The binder covers a mixed surface on a small secreted protein from Fusarium: a patch of strands bearing aromatic and polar side chains, the loops around it, and a hydrophobic helix near the N-terminus. The structures described here are computed rather than measured, and each mutation's effect is likewise inferred from a prediction of the complex.

The target sequence is: MHYTTILSTILSLAVATSANAAALNPRATRKANEFVSDNCAQGTASYEHNSGFINDVTMDDTSNSVYFAAGPWFYYDGKTENGGSCTGNLLGSWANDNDHPCVNLNQRGGDSRRIRCVRWNNGI

The starting binder, an 87-residue miniprotein with three helices, is: MKETIKEQIKALKIMIRAVKKVLKEKGISKKGLSLLKLLKDTLKANQNAYKKWDSWSESKQRKEFKALVNSFAIVLKLFKRYMKANA

Predicted complex (target, then binder):
């Protein structure tokens, strides 16, 4: 009963230009693999995070790009603290099951805030 | 753009209240607490943008708006999935 009212209210706020990248595929292996290059260049891989169990991953200070798989991934400008979640401000997100994007950690379309932590969350 | 951010703030507050109610009534869960954090982080990002909006150039406004809308769409989908699973 209350959930129907809540859903109806939220649907009236939907934005027409929403991203179609909000794909949720819980069976794909999560990846958040770091590279020293800013474009995930072959031969510049540094830290691999390939697991169905990873959630919050601090980006090493020497890394300049990250390769994602199995969204959604959320980017933050603050590192994890004591085995906890990413901290700081939410900078952006990715959730496209059909692509494995390489993301530059230091800039994204003119946004120069550095991604310091990435967090997987599919809501289940 | 600024009005859409205001609407997203309203929706995020509603979603946070709903997730808190589920956690109270159906029990605390790691997935529910994780979604609650994400909703709160998203709310903070929208509130900061709303506060600073008029101080930003049009170029900055467009970039920030795109990021906020994309994150909101993802979070809304996650919220709907969570609420359905705990109906």
């Amino acid at each position: 009963m209350h959930y129907t009212t809540i859903l109806s209210t939220i649907l009236s706020l939907a934005v027409a230009t929403s991203a179609n990248a909000a794909a949720l595929n819980p069976r794909a292996t999560r990846k958040a693999n770091e590279f020293v290059s800013d474009n995930c260049a072959q031969g510049t891989a540094s830290y691999e995070h390939n697991s169905g169990f990873i959630n919050d991953v601090t980006m090493d200070d020497t890394s300049n790009s990250v390769y994602f798989a199995a969204g959604p991934w959320f980017y933050y400008d603050g590192k994890t603290e004591n085995g906890g979640s990413c901290t700081g401000n939410l900078l952006g997100s990715w959730a496209n099951d059909n692509d494995h994007p390489c993301v530059n950690l230091n800039q994204r379309g003119g946004d120069s805030r550095r991604i310091r932590c990435v967090r997987w969350n599919n809501g289940i | 753009m600024k009005e859409t951010i205001k609407e997203q703030i309203k929706a995020l507050k509603i979603m946070i209240r709903a997730v808190k109610k589920v956690l109270k009534e159906k029990g605390i869960s790691k997935k529910g607490l994780s979604l609650l954090k994400l909703l709160k982080d998203t709310l903070k990002a929208n509130q900061n943008a709303y506060k600073k909006w008029d101080s930003w150039s049009e170029s900055k406004q467009r970039k920030e708006f795109k990021a906020l809308v994309n994150s909101f769409a993802i979070v809304l989908k996650l919220f709907k999935r969570y609420m359905k699973a705990n109906a």

The binder's first helix lies against target Ile6, Ile10 and Leu13. Its second crosses target Phe74, Tyr76, Arg119 and Asn121, while its third runs from target Asp111 and Arg113, past Ser93 and Phe74, to the N-terminal region. Each design is compared with the parent sequence, meaning the best one so far.

Relative to the parent sequence, V75E is predicted to leave complex formation about the same. Binder Val75, in the third helix, rests against target Phe74, and glutamate keeps that contact. Its methylenes may stand in for valine while the carboxylate avoids burial. The mutation is not kept.

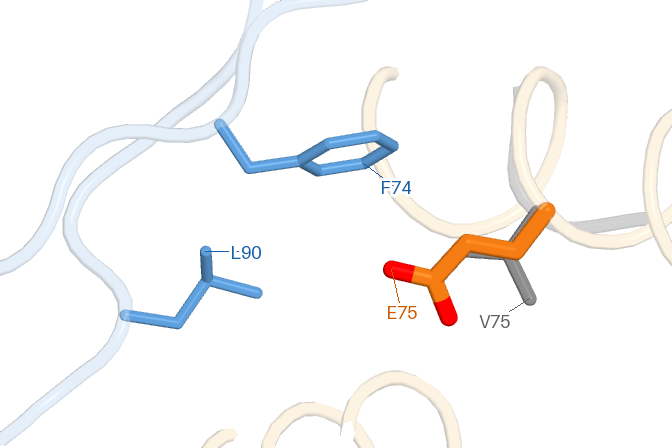
V75E near target Phe74 and Leu90, with the old side chain in gray, the new one in orange and target residues in blue. Throughout, dashed lines are the polar contacts of just the one model drawn; only those that persist from model to model count as bonds in the text.

For the K77R design, predicted binding is also little different. Binder Lys77, in the third helix, touches target Ala22 and Leu24 and hydrogen-bonds to the Ala22 backbone. Arginine retains only the Leu24 contact, suggesting that the hydrogen bond contributes little. Lysine stays.

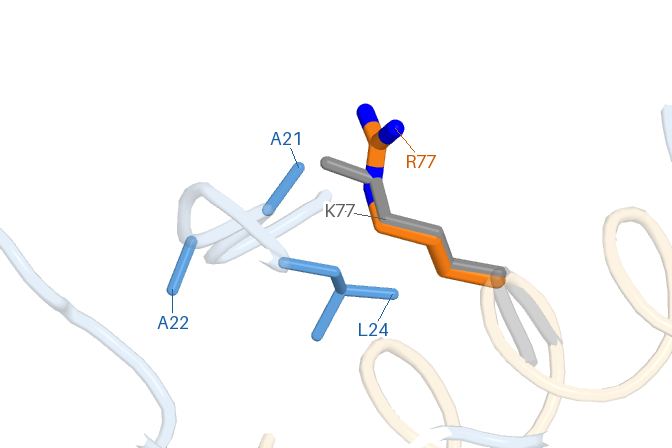
K77R with target Ala21, Ala22 and Leu24.

Following L38F, the complex shows severely impaired binding in the prediction. Binder Leu38, in the second helix, fits against target Phe74 and Asn121. With phenylalanine the binder cannot be placed reliably, so there are no new contacts to interpret. Both side chains are hydrophobic, which makes shape the likely problem: a broad, rigid ring may not fit where leucine does. The mutation is dropped.

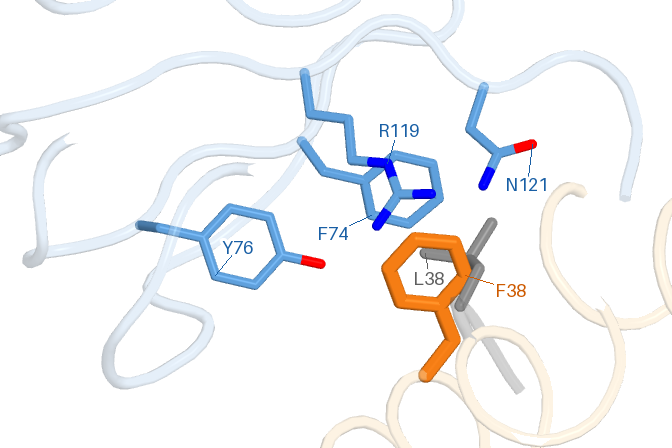
L38F among target Phe74, Tyr76, Arg119 and Asn121.

Compared with the parent sequence, K21E+L78R is predicted to strongly disfavor complex formation. Binder Lys21, in the first helix, has no consistent contact with the target, whereas Leu78, in the third, lies against target Phe74, Asn122 and Gly123. Again no dependable binding arrangement emerges. Forcing a long, charged arginine into a leucine's packing site is the more plausible cause, though this design cannot separate the mutations. Neither is retained.

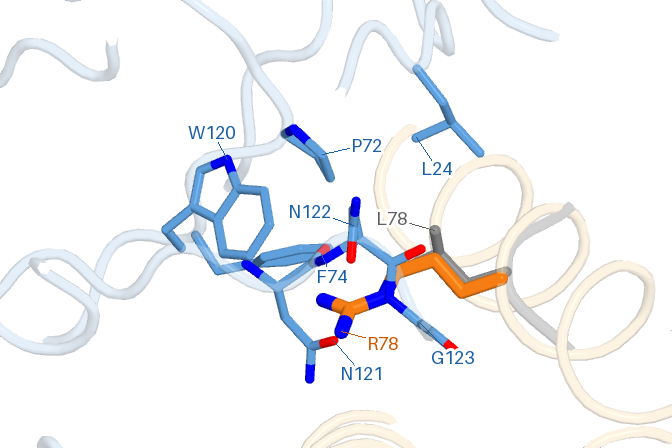
L78R, with the variant laid onto the earlier design's pose, near target Phe74, Asn121, Asn122 and Gly123.

With K21R, the interface is expected to bind much as before. Where the binder's lysine makes no lasting contact, arginine just grazes target Met1. Keeping the charge at this peripheral position apparently changes little, and the parent sequence stands.

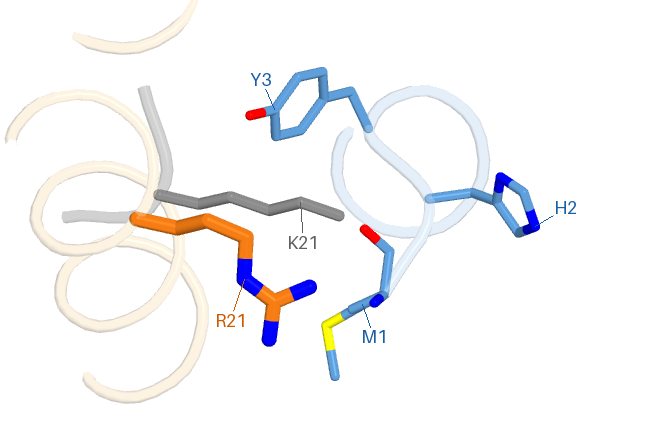
K21R beside target Met1, His2 and Tyr3.

After T4Y, modelled binding is essentially unchanged. Neither threonine nor tyrosine, near the start of the binder's first helix, settles against the target, so the added ring seems to have no partner. Elsewhere, binder Ile14 leaves target Ile6 and binder Lys77 loses its hydrogen bond, while binder Ser34 gains a backbone hydrogen bond to target Arg119. Threonine stays.

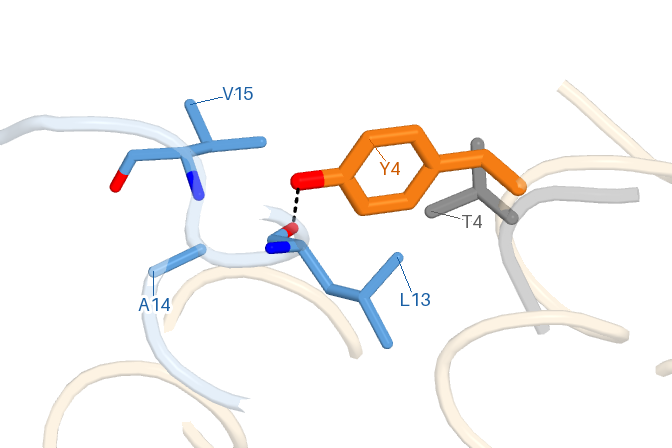
T4Y with target Leu13, Ala14 and Val15.

In the prediction, A11S leaves complex formation largely unaffected. Binder Ala11, in the first helix, only brushes target Leu13, and the more polar serine does not hold even that contact. Binder Glu7, Ile14 and Leu76 also lose their packing against the target's N-terminal region, which suggests that this side of the interface is forgiving. The mutation is not carried forward.

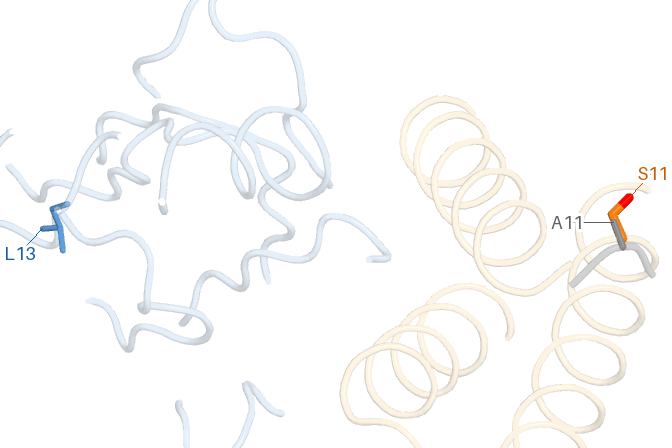
A11S next to target Leu13.

For the K21Q design, the interface is computed to bind about as well as that of the parent sequence. Glutamine, like lysine, finds no stable partner on the target, so the binder's positive charge here appears dispensable. Together with K21R, this points toward L78R as the trouble in the earlier pair, although glutamate at position 21 has not been tested alone. Lysine remains.

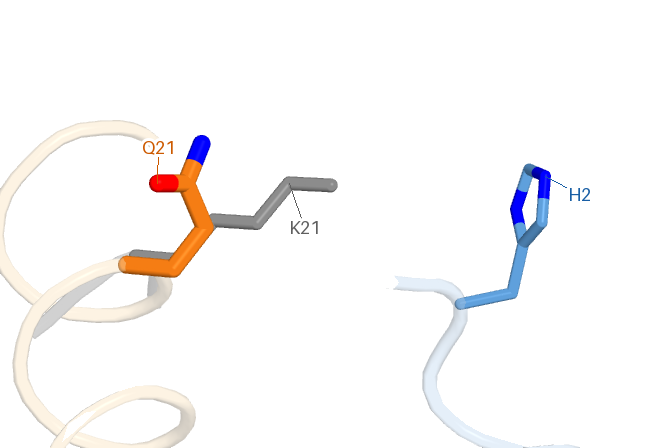
K21Q near target His2.

Following R81W, the complex shows little change in predicted binding. Binder Arg81, late in the third helix, lies against target Leu24 and Ile124, and tryptophan touches the same residues. An indole can plausibly cover these hydrophobic side chains as arginine's aliphatic stem does. Some contacts slip elsewhere, including a hydrogen bond from binder Asn70 to target Ser93, and the mutation is not kept.

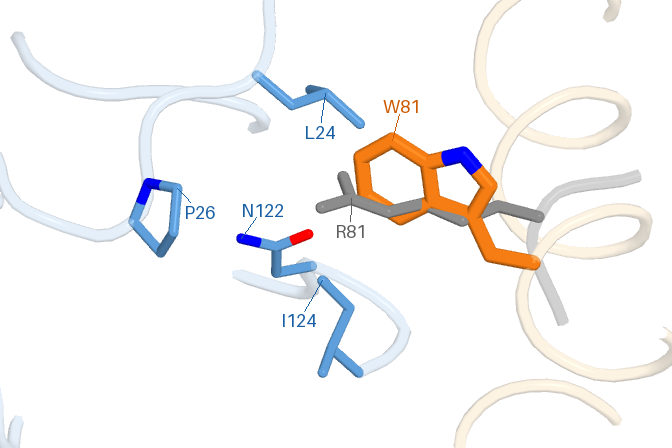
R81W with target Leu24, Pro26, Asn122 and Ile124.

Relative to the parent sequence, I14V seems to leave modelled complex formation about where it was. Binder Ile14, in the first helix, reaches target Ile6, but the shorter valine does not. Meanwhile, binder Arg81 picks up a hydrogen bond to target Asn122. Either this compensates or the Ile6 contact is worth little. Isoleucine stays.

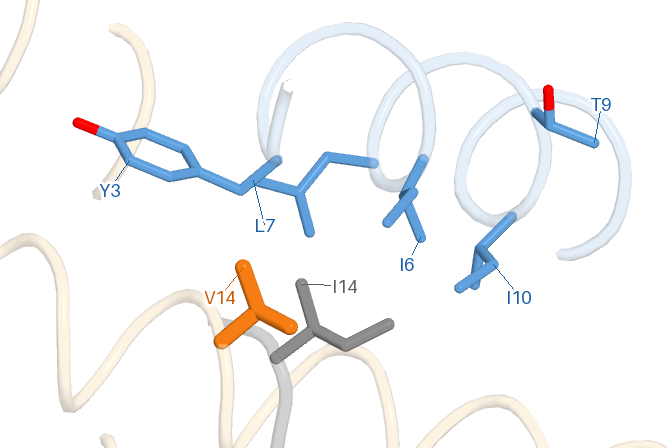
I14V facing target Ile6, Leu7 and Ile10.

With E7W, the interface is predicted to bind no differently to speak of. Binder Glu7, in the first helix, touches target Leu13. Tryptophan might seem the better partner for a leucine, yet it forms no persistent contact with the target, so its extra hydrophobic surface apparently goes unused. The parent sequence is unchanged.

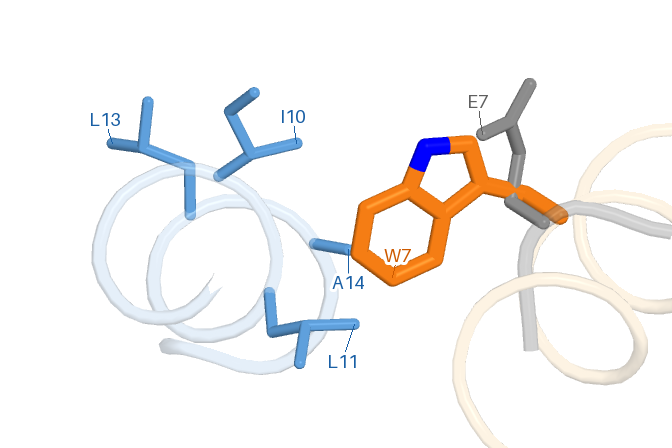
E7W near target Ile10, Leu11, Leu13 and Ala14.

Following K60F, the complex shows improved binding in the prediction. Binder Lys60, early in the third helix, does not engage the target consistently, whereas phenylalanine packs against Asp111 in a target loop. An acidic residue might be expected to prefer lysine, but the lysine forms no stable salt bridge, and the ring probably offers a firmer surface for the loop to rest on. This design becomes the parent sequence.

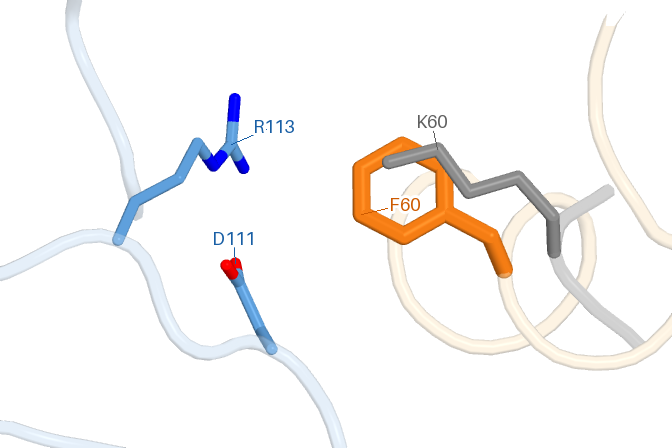
K60F beside target Asp111 and Arg113.

Against this new parent sequence, E64T+R81F is predicted to strongly disfavor complex formation. Binder Glu64, in the third helix, forms a salt bridge with target Arg113, despite lying close to the like charge of target Asp111; the short, neutral threonine loses touch with both. Binder Arg81 now hydrogen-bonds to the side chain and backbone of target Asn122, and phenylalanine keeps only its contact with target Ile124. Binder Asn70 also loses its bond to the target's Ser93 backbone, and binder Leu78 leaves target Phe74. The earlier tolerance of R81W makes the lost salt bridge a reasonable suspect, but that was a different ring in a different background, and neither mutation is isolated. Both are discarded.

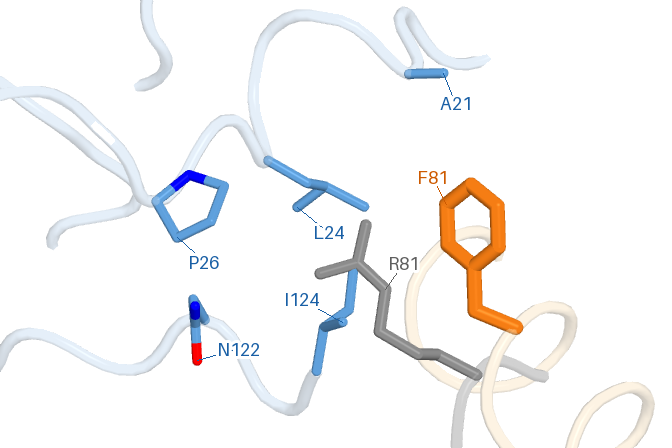
R81F, from the E64T+R81F design, with target Leu24, Asn122 and Ile124.

For the L78Q design, the interface is predicted to bind far worse. In the parent sequence, binder Leu78 nestles against target Phe74, Asn121 and Asn122. Glutamine hydrogen-bonds to the Asn121 backbone and touches Asn122 and Gly123, but it leaves Phe74, and binder Arg81 loses its bond to the target's Asn122 backbone. The new hydrogen bond apparently cannot repay the lost nonpolar packing and the cost of taking an amide out of water. A preference for a hydrophobic side chain would also fit the L78R result. Leucine stays.

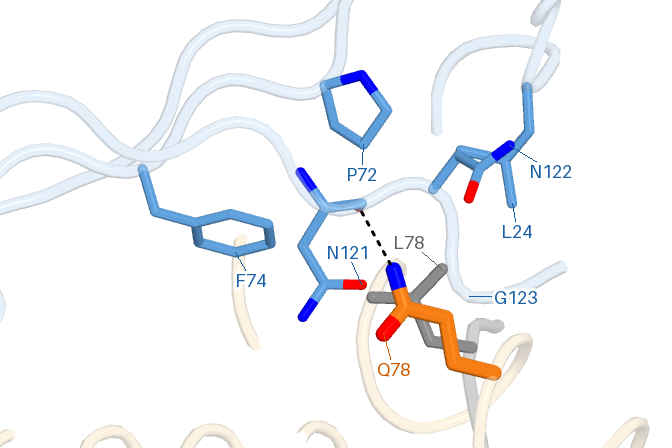
L78Q among target Phe74, Asn121, Asn122 and Gly123.

Following K52D+A87Q, the complex shows improved predicted binding. Position 52, in the binder's second helix, stays clear of the target as either lysine or aspartate. At the binder's C-terminus, glutamine reaches target Tyr3, which Ala87 does not, while binder Asn70 loses its bond to the target's Ser93 backbone. The added packing may help, and so may the charge reversal on a lysine-rich binder, but their contributions cannot be separated. Both mutations enter the parent sequence.

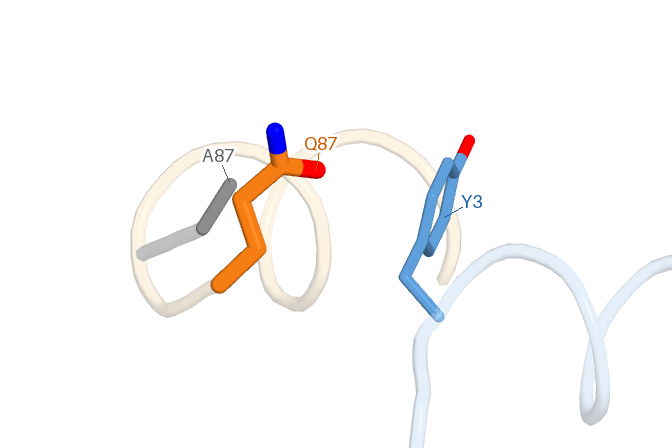
A87Q, from the K52D+A87Q design, next to target Tyr3.

Relative to the updated parent sequence, L78Q is again predicted to strongly disfavor complex formation. Binder Leu78 here touches target Leu24 as well as Phe74, Asn121 and Asn122. Glutamine once more bonds to the Asn121 backbone and lies against Asn122 and Gly123, giving up both hydrophobic partners. The same result in another background strengthens the inference that this site needs nonpolar packing, and leucine is retained.

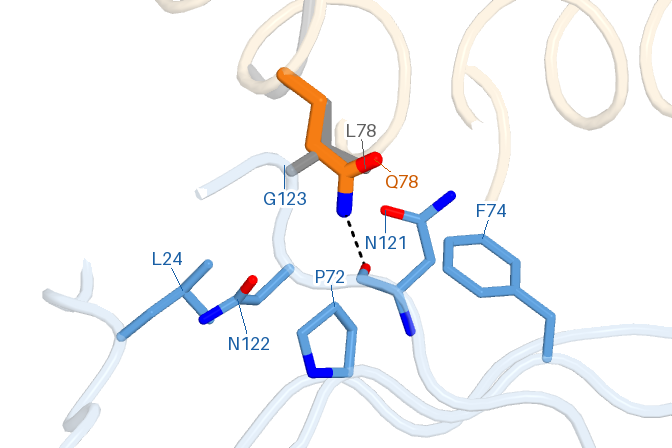
L78Q in the updated background, with target Leu24, Phe74, Asn121 and Asn122.

For the K63E design, the interface is predicted to bind better. Binder Lys63, in the third helix, only skims target Arg108, Gly109 and Gly110. Glutamate sits more fully against this loop, contacting Arg108, Gly110 and Asp111, and binder Asn70 regains its hydrogen bond to the target's Ser93 backbone. A negative charge may suit the neighborhood of Arg108, but no salt bridge appears and Asp111 is also close, so better fit could matter as much as charge. K63E joins the parent sequence.

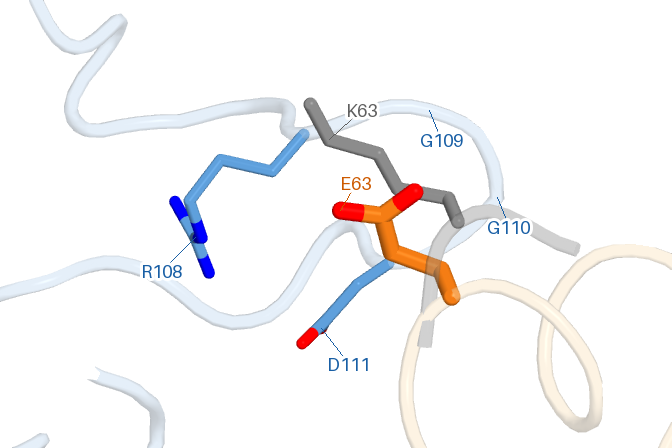
K63E against target Arg108, Gly109, Gly110 and Asp111.

After K37R, the complex shows roughly unchanged binding in the model. Binder Lys37, in the second helix, lies against target Ser85 and Arg119, close to the latter's positive charge. Arginine replaces that packing with a hydrogen bond to Ser85 but remains near the like charge, which may explain why the exchange comes out even. It is not kept.

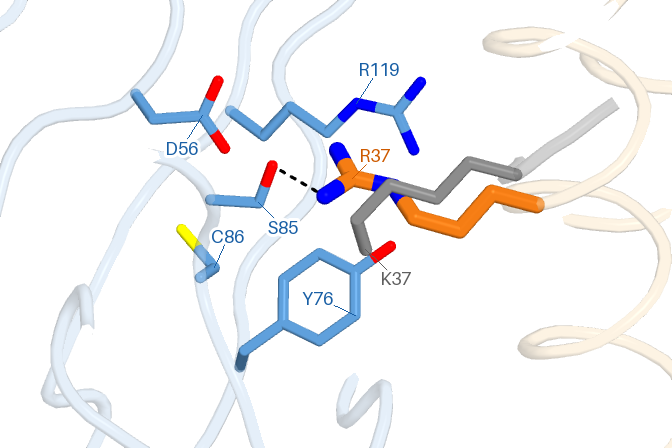
K37R with target Tyr76, Ser85, Cys86 and Arg119.

The best design overall carries K52D+K60F+K63E+A87Q. It is predicted to bind far better than the starting binder, and its interface is modelled with confidence, although the contact between binder Gln87 and target Tyr3 does not persist in the final model.

Its sequence is: MKETIKEQIKALKIMIRAVKKVLKEKGISKKGLSLLKLLKDTLKANQNAYKDWDSWSESFQREEFKALVNSFAIVLKLFKRYMKANQ

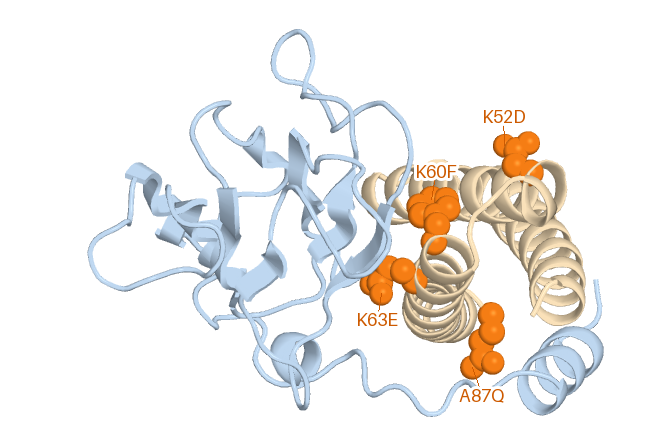
The whole final complex, with the target in pale blue, the binder in pale orange and the side chains that differ from the start as orange spheres.

For this target, the predictions favor leucine at binder positions 38 and 78, in the region of target Phe74, Asn121 and Asn122. They argue against an aromatic ring at 38 and against a polar or charged side chain at 78, even one that gains a hydrogen bond. At the target loop from Arg108 to Arg113, they favor phenylalanine at binder position 60 and glutamate at 63. Binder Glu64, paired with target Arg113, and binder Arg81, bonded to target Asn122, should not be replaced together, though their separate importance is uncertain. Asp52 and Gln87 in the binder are supported only as a pair.

The final model also has hydrogen bonds from binder Ser34 to target Arg119 and Asn121, from binder Asp41 to target Tyr76, and from binder Asn70 and Ser71 to target Ser93, while binder Ile74 packs against target Pro72, Phe74 and Ala95. These binder positions have not been varied, so preserving their chemistry is simply prudent. The first helix and positions 37, 75 and 77 tolerate the single mutations tried, with no predicted gain. What the predictions favor is an undisturbed leucine core, with side chains early in the third helix that sit closely against the target's charged loop.